# A minibinder against 8-oxo-dGTP diphosphatase

The target is 8-oxo-dGTP diphosphatase from Planctomycetaceae.

Target sequence: MSARKSNRIGIAVVEYQRQFLIGVRDAHAPLAGFHEFPGGKCEPDESAEQCAVRECLEETGLKVTALQEIRYEEHAYDHADVQLHFWLCQPVETQTVFTDQNLKGFHWIPAKHLLDLRFPEANKSLIELLVNTYASE

Starting binder: LEELKREAEKALVESHRAATKSNLALIRTLEKLVAGSPELRKKVRALRKTLQDELLAQHHRGQQEIDKIFQ

Computed backbone of the complex, before any changes:
């Protein structure tokens, strides 16, 4: 029986028309002012894929479908291991995506502008991948 | 044309998800086989990343081709 103290994190990298759904971390949270994707802790019987979809709906109101895990990062801390699962997602209903701009503080940011934003260091490889893939012609 | 484009995009998504599941099955098998070797685990992690990047690039190219077909 494993005594693993593991925090599995599901993160929704939501893409539509080369834009990504991005928020800013709360002023009272760690890394306040840094940009982030929707996401959070997985529930005990929840896959990271399911978690990313659920957290995106809870945090932004946008229903998405998950397509692919595109990055996986592990970090070991004194109290727990953190497993970051970055899942590429897309909106389920696309006809209203840009007609509803109030996504609970999240905004659509073009891929070409992602390097202008401050992201946590754990996201660096992901941001490079997204820019290289979606910002090039 | 817009409805046909949406049908094509849905098919692309379905194809991409199937390919992702196939690659993941391979990687999980390799991870079990190499569990006892730190050096081989590192190589399998590198392969996983390479396959993920190739799938993402393939999906993006497919979307670009769909855009061209239905422009």
């Amino acid at each position: 029986m494993s005594a693993r103290k593991s925090n599995r994190i599901g993160i929704a990298v939501v893409e539509y028309q080369r834009q990504f759904l991005i928020g800013v971390r709360d002023a009272h949270a760690p890394l306040a002012g840094f940009h982030e994707f929707p996401g959070g802790k997985c529930e005990p019987d929840e896959s990271a894929e399911q978690c990313a979809v659920r957290e995106c709906l809870e945090e932004t109101g946008l229903k998405v479908t998950a397509l692919q895990e595109i990055r996986y990062e592990e970090h070991a801390y004194d109290h727990a291991d953190v497993q970051l699962h970055f899942w590429l997602c897309q909106p389920v209903e696309t006809q209203t995506v840009f007609t509803d701009q109030n996504l609970k503080g999240f905004h659509w940011i073009p891929a070409k502008h992602l390097l202008d934003l401050r992201f946590p260091e754990a996201n660096k490889s992901l941001i490079e991948l997204l820019v290289n893939t979606y910002a090039s012609e | 044309l817009e409805e046909l484009k949406r049908e094509a995009e849905k098919a692309l998504v379905e194809s991409h998800r199937a390919a992702t599941k196939s690659n993941l099955a391979l990687i999980r098998t390799l991870e079990k086989l190499v569990a006892g070797s730190p050096e081989l685990r590192k190589k399998v992690r590198a392969l996983r990343k390479t396959l993920q990047d190739e799938l993402l690039a393939q999906h993006h190219r497919g979307q670009q081709e769909i855009d061209k077909i239905f422009q």

Every structure and binding outcome described here comes from computation rather than experiment.

## Design 1. Positions 49 and 52

The binder's second helix receives tryptophan in place of Lys49 and tyrosine in place of Gln52. Lys49 lies against the target's like-charged Arg71, while Gln52 touches target Ile70 and forms hydrogen bonds with Gln68 and the Glu69 backbone.

The pair greatly weakens predicted binding. No reliable bound arrangement emerges, so new contacts cannot be assigned. The aromatic rings may crowd this target strand, though neither can be blamed individually. The starting binder remains the working design.

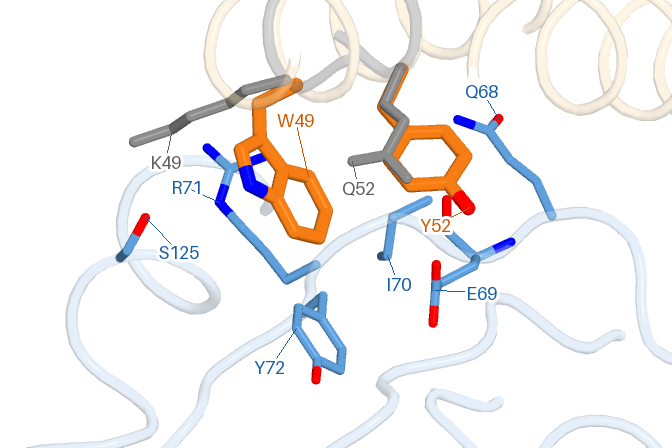
Tyrosine in place of Gln52 and tryptophan in place of Lys49, overlaid on the earlier pose near target Gln68 to Tyr72, with old side chains gray, new ones orange and target residues blue. These views use one predicted model apiece and draw its polar contacts as dashes; only those that persist from model to model count as bonds in the text.

## Design 2. Positions 6 and 56

This design has isoleucine in place of Arg6 and glutamate in place of Leu56. Arg6, on the first helix, grazes target Gln95; Leu56 sits among target Ile70, Leu129, Thr133 and Tyr134.

The change seems to hurt modelled binding badly and is dropped. Again the complex cannot be placed with confidence. A likely cause is the cost of putting a carboxylate against a largely nonpolar patch, although that substitution is not tested alone.

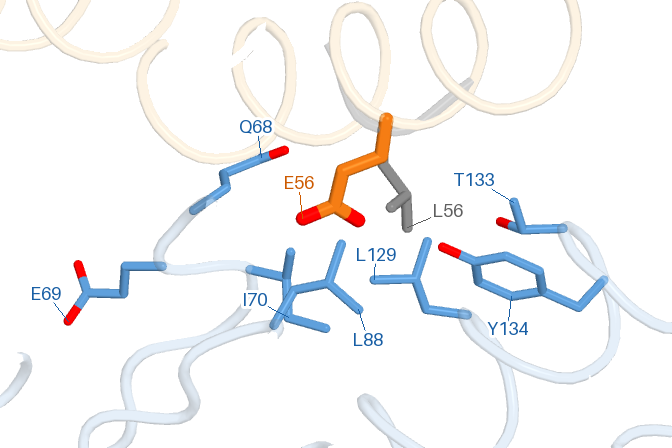
Glutamate in place of Leu56, overlaid on the earlier pose near target Ile70, Leu129, Thr133 and Tyr134.

## Design 3. Position 20

The first helix takes asparagine in place of Thr20, which rests against target Gln68.

In the presence of asparagine, predicted binding appears enhanced, and Asn20 enters the working design. It rests against the same glutamine, so the contacts do not explain the gain, although an amide offers hydrogen bonds at longer reach than a threonine hydroxyl.

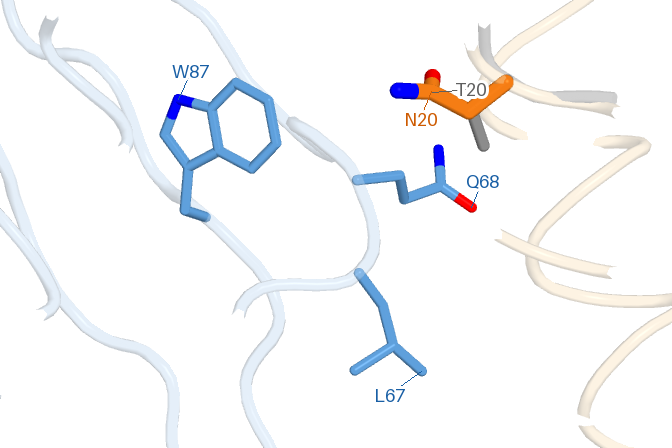
Asparagine in place of Thr20, with target Leu67, Gln68 and Trp87.

## Design 4. Positions 6 and 48

Here the binder has leucine in place of Arg6, which now lies against target Gln95, and lysine in place of Arg48, which forms a salt bridge with target Glu69.

The computed verdict is neutral, and neither is kept. Leu6 preserves the Gln95 contact, but Lys48 finds no lasting partner, suggesting that the salt bridge contributes little in this setting.

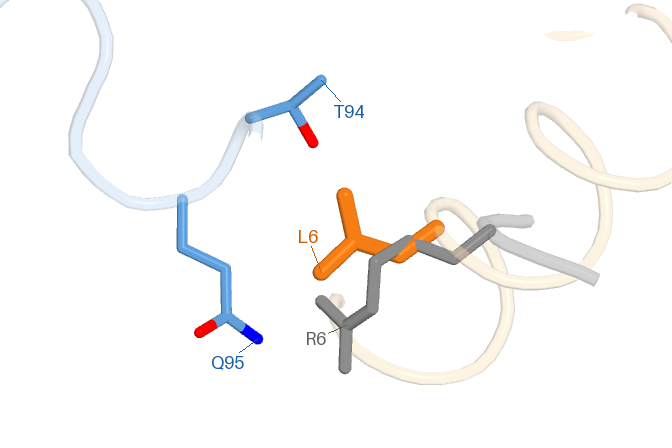
Leucine in place of Arg6, with target Thr94 and Gln95.

## Design 5. Position 60

The substitution is glutamine in place of His60, whose ring contacts target Thr133 and Tyr134 and hydrogen-bonds to the Thr133 backbone.

Glutamine has essentially no effect on predicted binding, so His60 stays. Gln60 touches both residues without the hydrogen bond, which therefore seems dispensable.

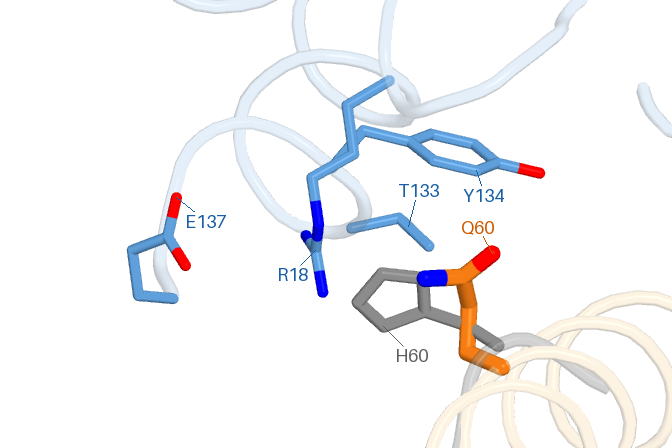
Glutamine in place of His60, with target Thr133, Tyr134 and Glu137.

## Design 6. Positions 17 and 52

Serine in place of Arg17 accompanies asparagine in place of Gln52. Arg17 pairs with target Glu49 and hydrogen-bonds to the Ala66 backbone. Gln52 bonds to the backbone of target Glu69 and, through its own backbone, to Gln68.

The change seems to do little in the model and is not retained. Ser17 only brushes target Leu67, while Asn52 keeps the Gln68 bond, bonds to Glu69 and touches Ile70. Elsewhere, binder Leu24 meets target Trp87, and binder Arg45 reaches target Tyr72 and Glu74. These gains may offset the losses.

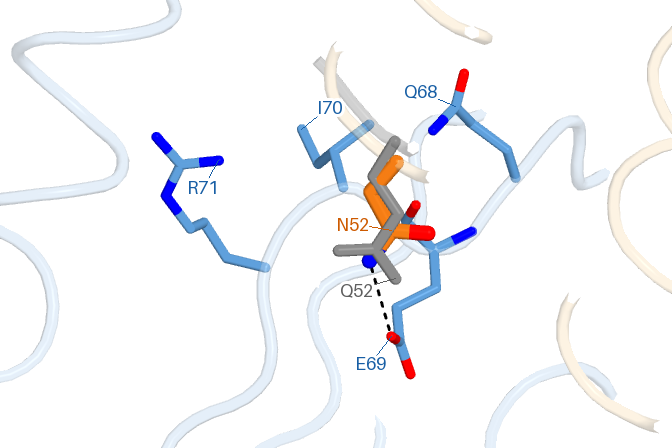
Asparagine in place of Gln52, with target Gln68 to Arg71.

## Design 7. Position 17

Methionine in place of Arg17 removes the charged group that engages target Glu49 and the Ala66 backbone.

With methionine present, predicted binding appears unaffected, and Arg17 remains. Met17 lies across target Thr65 and Leu67, while binder Leu56 loses its backbone hydrogen bond to target Gln68. Nonpolar contact may roughly repay the lost polar interactions.

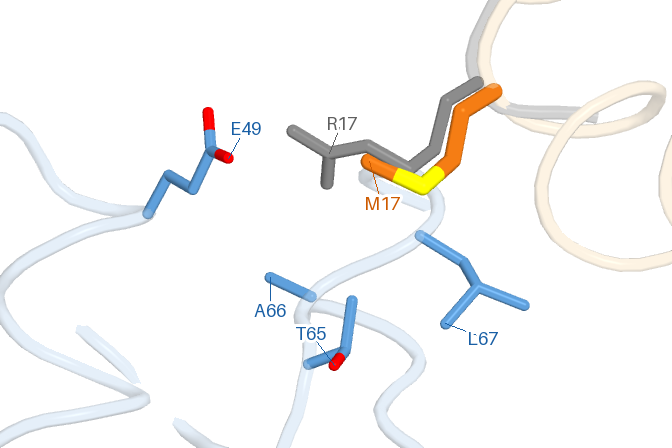
Methionine in place of Arg17, with target Glu49, Thr65, Ala66 and Leu67.

## Design 8. Position 64

The second helix takes methionine in place of Gln64, which makes only glancing contact with target Arg18.

The predicted verdict is neutral, leaving the working design unchanged. Met64 settles against target Glu137, a charged partner that probably offers a nonpolar chain little reward.

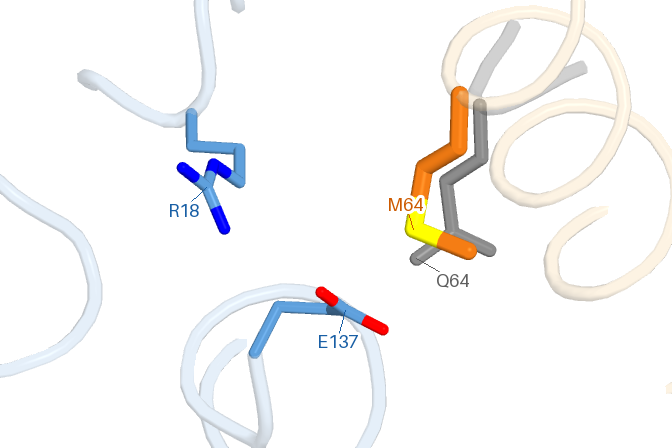
Methionine in place of Gln64, with target Arg18 and Glu137.

## Design 9. Position 24

This design puts glutamine in place of Leu24, which has no consistent contact with the target.

Glutamine improves predicted binding and is carried forward. Gln24 just reaches target Trp87, too lightly to explain the result. A polar side chain may simply suit a position with so little nonpolar contact.

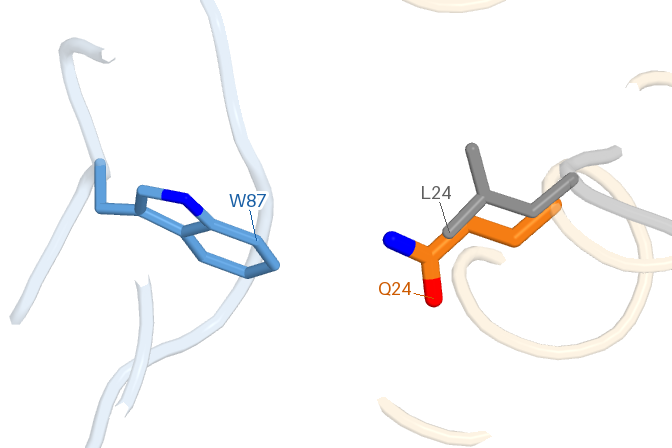
Glutamine in place of Leu24, with target Trp87.

## Design 10. Positions 13 and 16

The first helix receives alanine in place of Val13 and threonine in place of His16. Both original residues contact target Leu67, and His16 also touches and hydrogen-bonds to Gln68.

The change seems to help modelled binding, and both substitutions join the working design. Ala13 still meets Leu67, and Thr16 meets Gln68. Binder Asn20 gains a hydrogen bond to the target's Glu69 backbone, binder Arg48 reaches target Tyr72, and binder Gln64 bonds to target Glu137. Smaller side chains may let the helices seat better, though the credit cannot be divided.

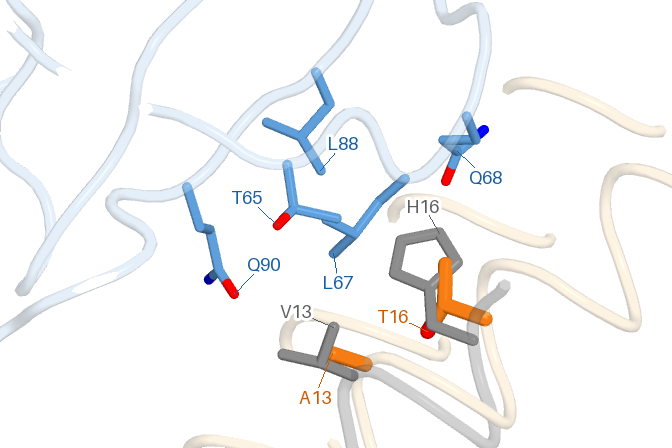
Threonine in place of His16 and alanine in place of Val13, with target Leu67 and Gln68.

## Design 11. Positions 16 and 20

Isoleucine in place of Thr16 comes with valine in place of Asn20. Both original residues touch target Gln68; Asn20 also contacts Trp87 and bonds to the Glu69 backbone.

In the presence of this pair, predicted binding appears diminished, and both are discarded. Ile16 contacts target Leu67 and Val20 contacts Gln68. Binder Ala13, Arg48 and Leu55 lose packing contacts, although Arg6 regains target Gln95. Valine's side chain cannot hydrogen-bond, which plausibly contributes, but isoleucine may share responsibility.

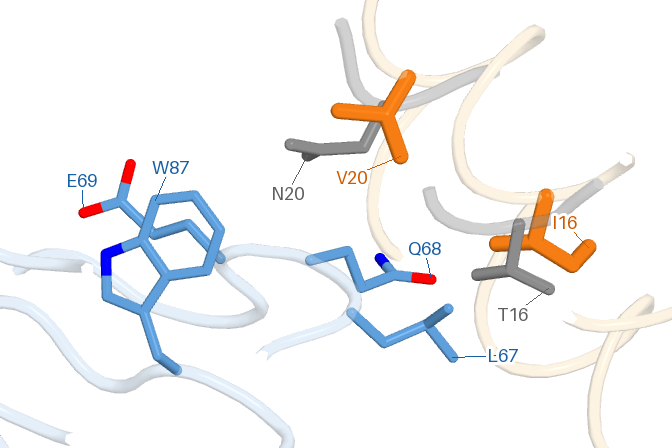
Valine in place of Asn20 and isoleucine in place of Thr16, with target Leu67, Gln68, Glu69 and Trp87.

## Design 12. Position 6

The binder takes lysine in place of Arg6, which now skims target Thr94 and Gln95.

The computed verdict is neutral, and Arg6 stays. Lys6 skims the same residues, as suits a peripheral position. Binder Gln64 loses its hydrogen bond to target Glu137 at no evident cost.

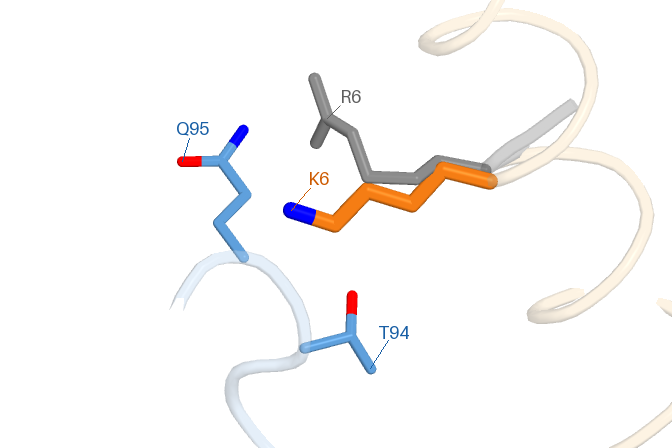
Lysine in place of Arg6, with target Thr94 and Gln95.

## Design 13. Positions 10 and 56

This design combines glutamate in place of Lys10 with tyrosine in place of Leu56. Lys10 has no stable target partner. Leu56 contacts target Ile70, Leu129, Thr133 and Tyr134, and its backbone bonds to Gln68.

The pair improves predicted binding and is adopted. Glu10 merely grazes target Gln90. Tyr56 gives up Tyr134 but keeps the other partners, extends to target Leu88 and Leu130, and touches and hydrogen-bonds to Glu15. Binder Arg17 and Gln52 gain contacts, while Ala13 leaves target Leu67. A ring that covers nonpolar surface and delivers a hydroxyl to a carboxylate is an attractive explanation, but its effect is not separated from that of Glu10.

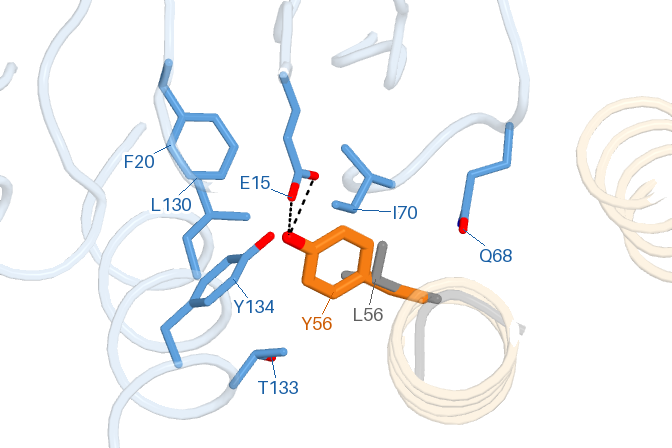
Tyrosine in place of Leu56, with target Glu15, Ile70, Leu130 and Thr133.

## Design 14. Positions 48 and 56

Lysine in place of Arg48 accompanies histidine in place of Tyr56. Arg48 pairs with target Glu69 and leans on Tyr72; Tyr56 spans the target's nonpolar patch to Glu15.

The change seems to hurt predicted binding and is set aside. Lys48 scarcely reaches either partner. His56 hydrogen-bonds to target Tyr134 but misses Glu15, Leu88 and Leu130, and binder Lys49 and Gln52 no longer rest on target Arg71. Since Lys48 is tolerated in design 4, the smaller, more polar ring is the likelier cause.

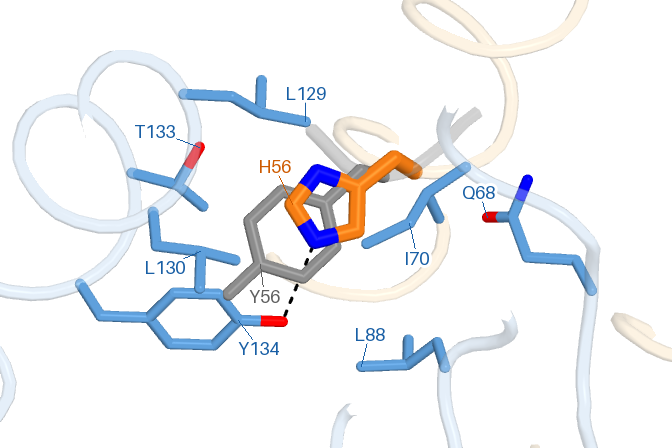
Histidine in place of Tyr56, with target Ile70, Leu129, Thr133 and Tyr134.

## Design 15. Position 16

The substitution is tyrosine in place of Thr16, which now rests on target Leu67.

With tyrosine present, modelled binding appears sharply diminished, so Thr16 is retained. Tyr16 contacts target Leu67, Gln68 and Leu88 and hydrogen-bonds to Gln68, and binder Gln52 gains a bond to the target's Glu69 backbone. However, binder Asn20, Asp53 and Tyr56 lose their packing against target Trp87, Leu129 and Glu15, respectively. The bulky ring probably wins local contacts by disturbing the wider fit.

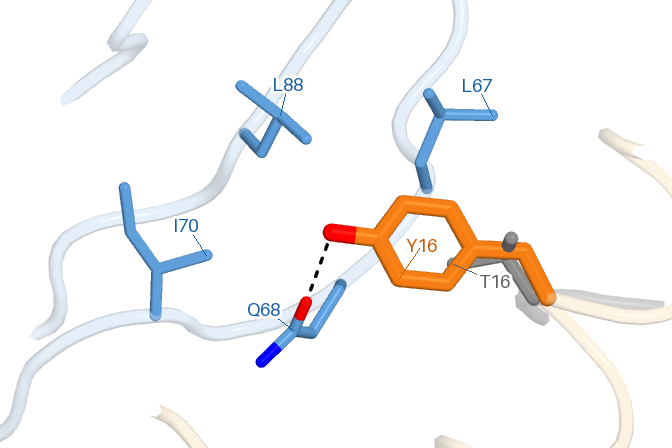
Tyrosine in place of Thr16, with target Leu67, Gln68 and Leu88.

## Design 16. Positions 20 and 45

The binder has threonine in place of Asn20 and lysine in place of Arg45. Asn20 touches target Gln68 and Trp87 and bonds to the Glu69 backbone; Arg45 forms a salt bridge with target Glu74.

The predicted verdict is a large loss, and the working design stands. Lys45 keeps the salt bridge. Thr20 keeps the packing but bonds to the backbone of target Leu67 instead, and binder Gln52, Asp53 and Tyr56 change contacts as in design 15. The redirected bond may shift the binder, a reading consistent with asparagine's advantage in design 3, though Lys45 could contribute.

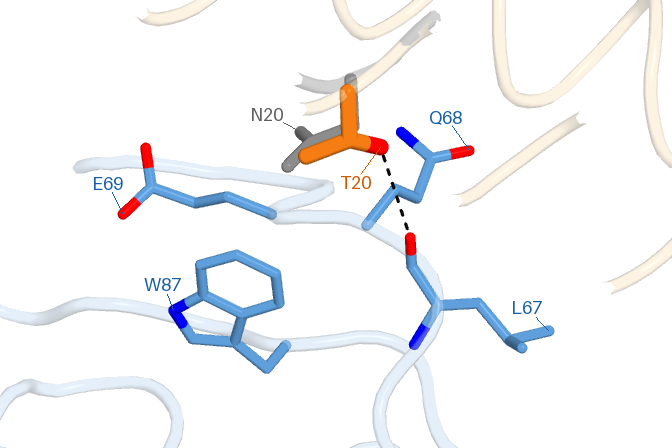
Threonine in place of Asn20, with target Leu67, Gln68, Glu69 and Trp87.

## Design 17. Position 49

The second helix takes arginine in place of Lys49, which lies against the positively charged target Arg71.

Arginine has no appreciable effect on computed binding and is not kept. Arg49 adds a salt bridge to target Glu73 but remains beside Arg71, where continued repulsion may limit the benefit.

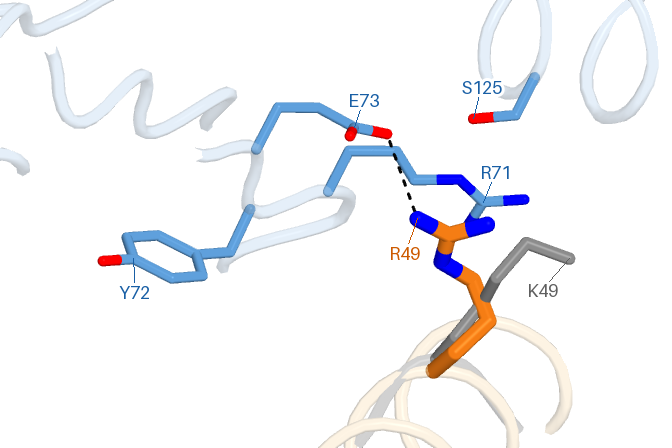
Arginine in place of Lys49, with target Arg71, Tyr72 and Glu73.

## Design 18. Position 53

This design has glutamate in place of Asp53, which forms a salt bridge with target Arg71 and touches Leu129.

The change seems to do nothing notable to predicted binding, and Asp53 stays. Glu53 preserves both interactions and also lies along Arg71, suggesting that either chain length can present the charge.

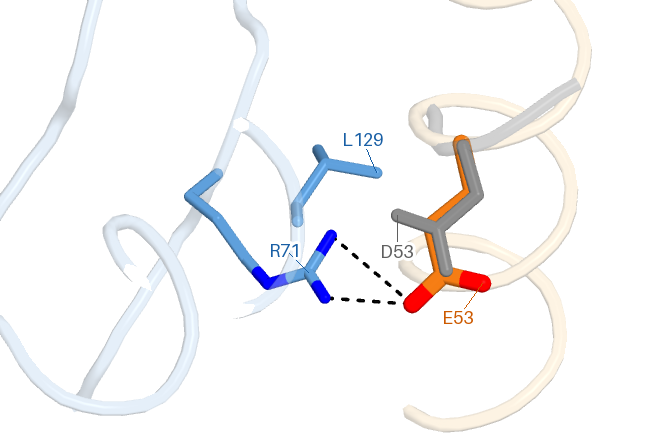
Glutamate in place of Asp53, with target Arg71 and Leu129.

## What the target asks of a binder

The best overall is design 13, predicted to bind far better than the starting binder, with a confidently modelled interface. Its substituted residues are Glu10, Ala13, Thr16, Asn20, Gln24 and Tyr56.

Final binder: LEELKREAEEALAESTRAANKSNQALIRTLEKLVAGSPELRKKVRALRKTLQDELYAQHHRGQQEIDKIFQ

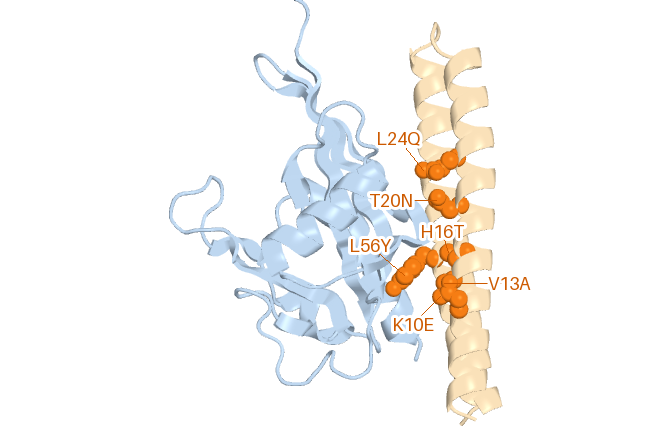
The whole final complex, with the target pale blue, the binder pale orange and side chains that differ from the start as orange spheres.

The predictions favor a binder that follows the target strand around Leu67 to Tyr72 and covers the neighboring nonpolar patch. On the first helix, they favor a small residue such as threonine at position 16 and asparagine at 20, whose amide can reach the target's Glu69 backbone. Glutamine is preferred to leucine at 24, beside target Trp87.

On the second helix, they favor tyrosine at 56, introduced together with Glu10, its ring among target Ile70, Leu88, Leu129 and Leu130 and within hydrogen-bonding reach of Glu15. An amide at 52 bonds to the target strand, and either acidic residue at 53 pairs with target Arg71. Binder Arg45 and Arg48 supply flanking salt bridges, while positions 6, 17, 60 and 64 tolerate some variation.

The predictions disfavor a bulky ring at 16. They also disfavor designs carrying threonine or valine at 20, glutamate or histidine at 56, or aromatics at both 49 and 52, although most of that evidence comes from paired substitutions. Added contacts at one position appear worthwhile only when the rest of the interface stays seated.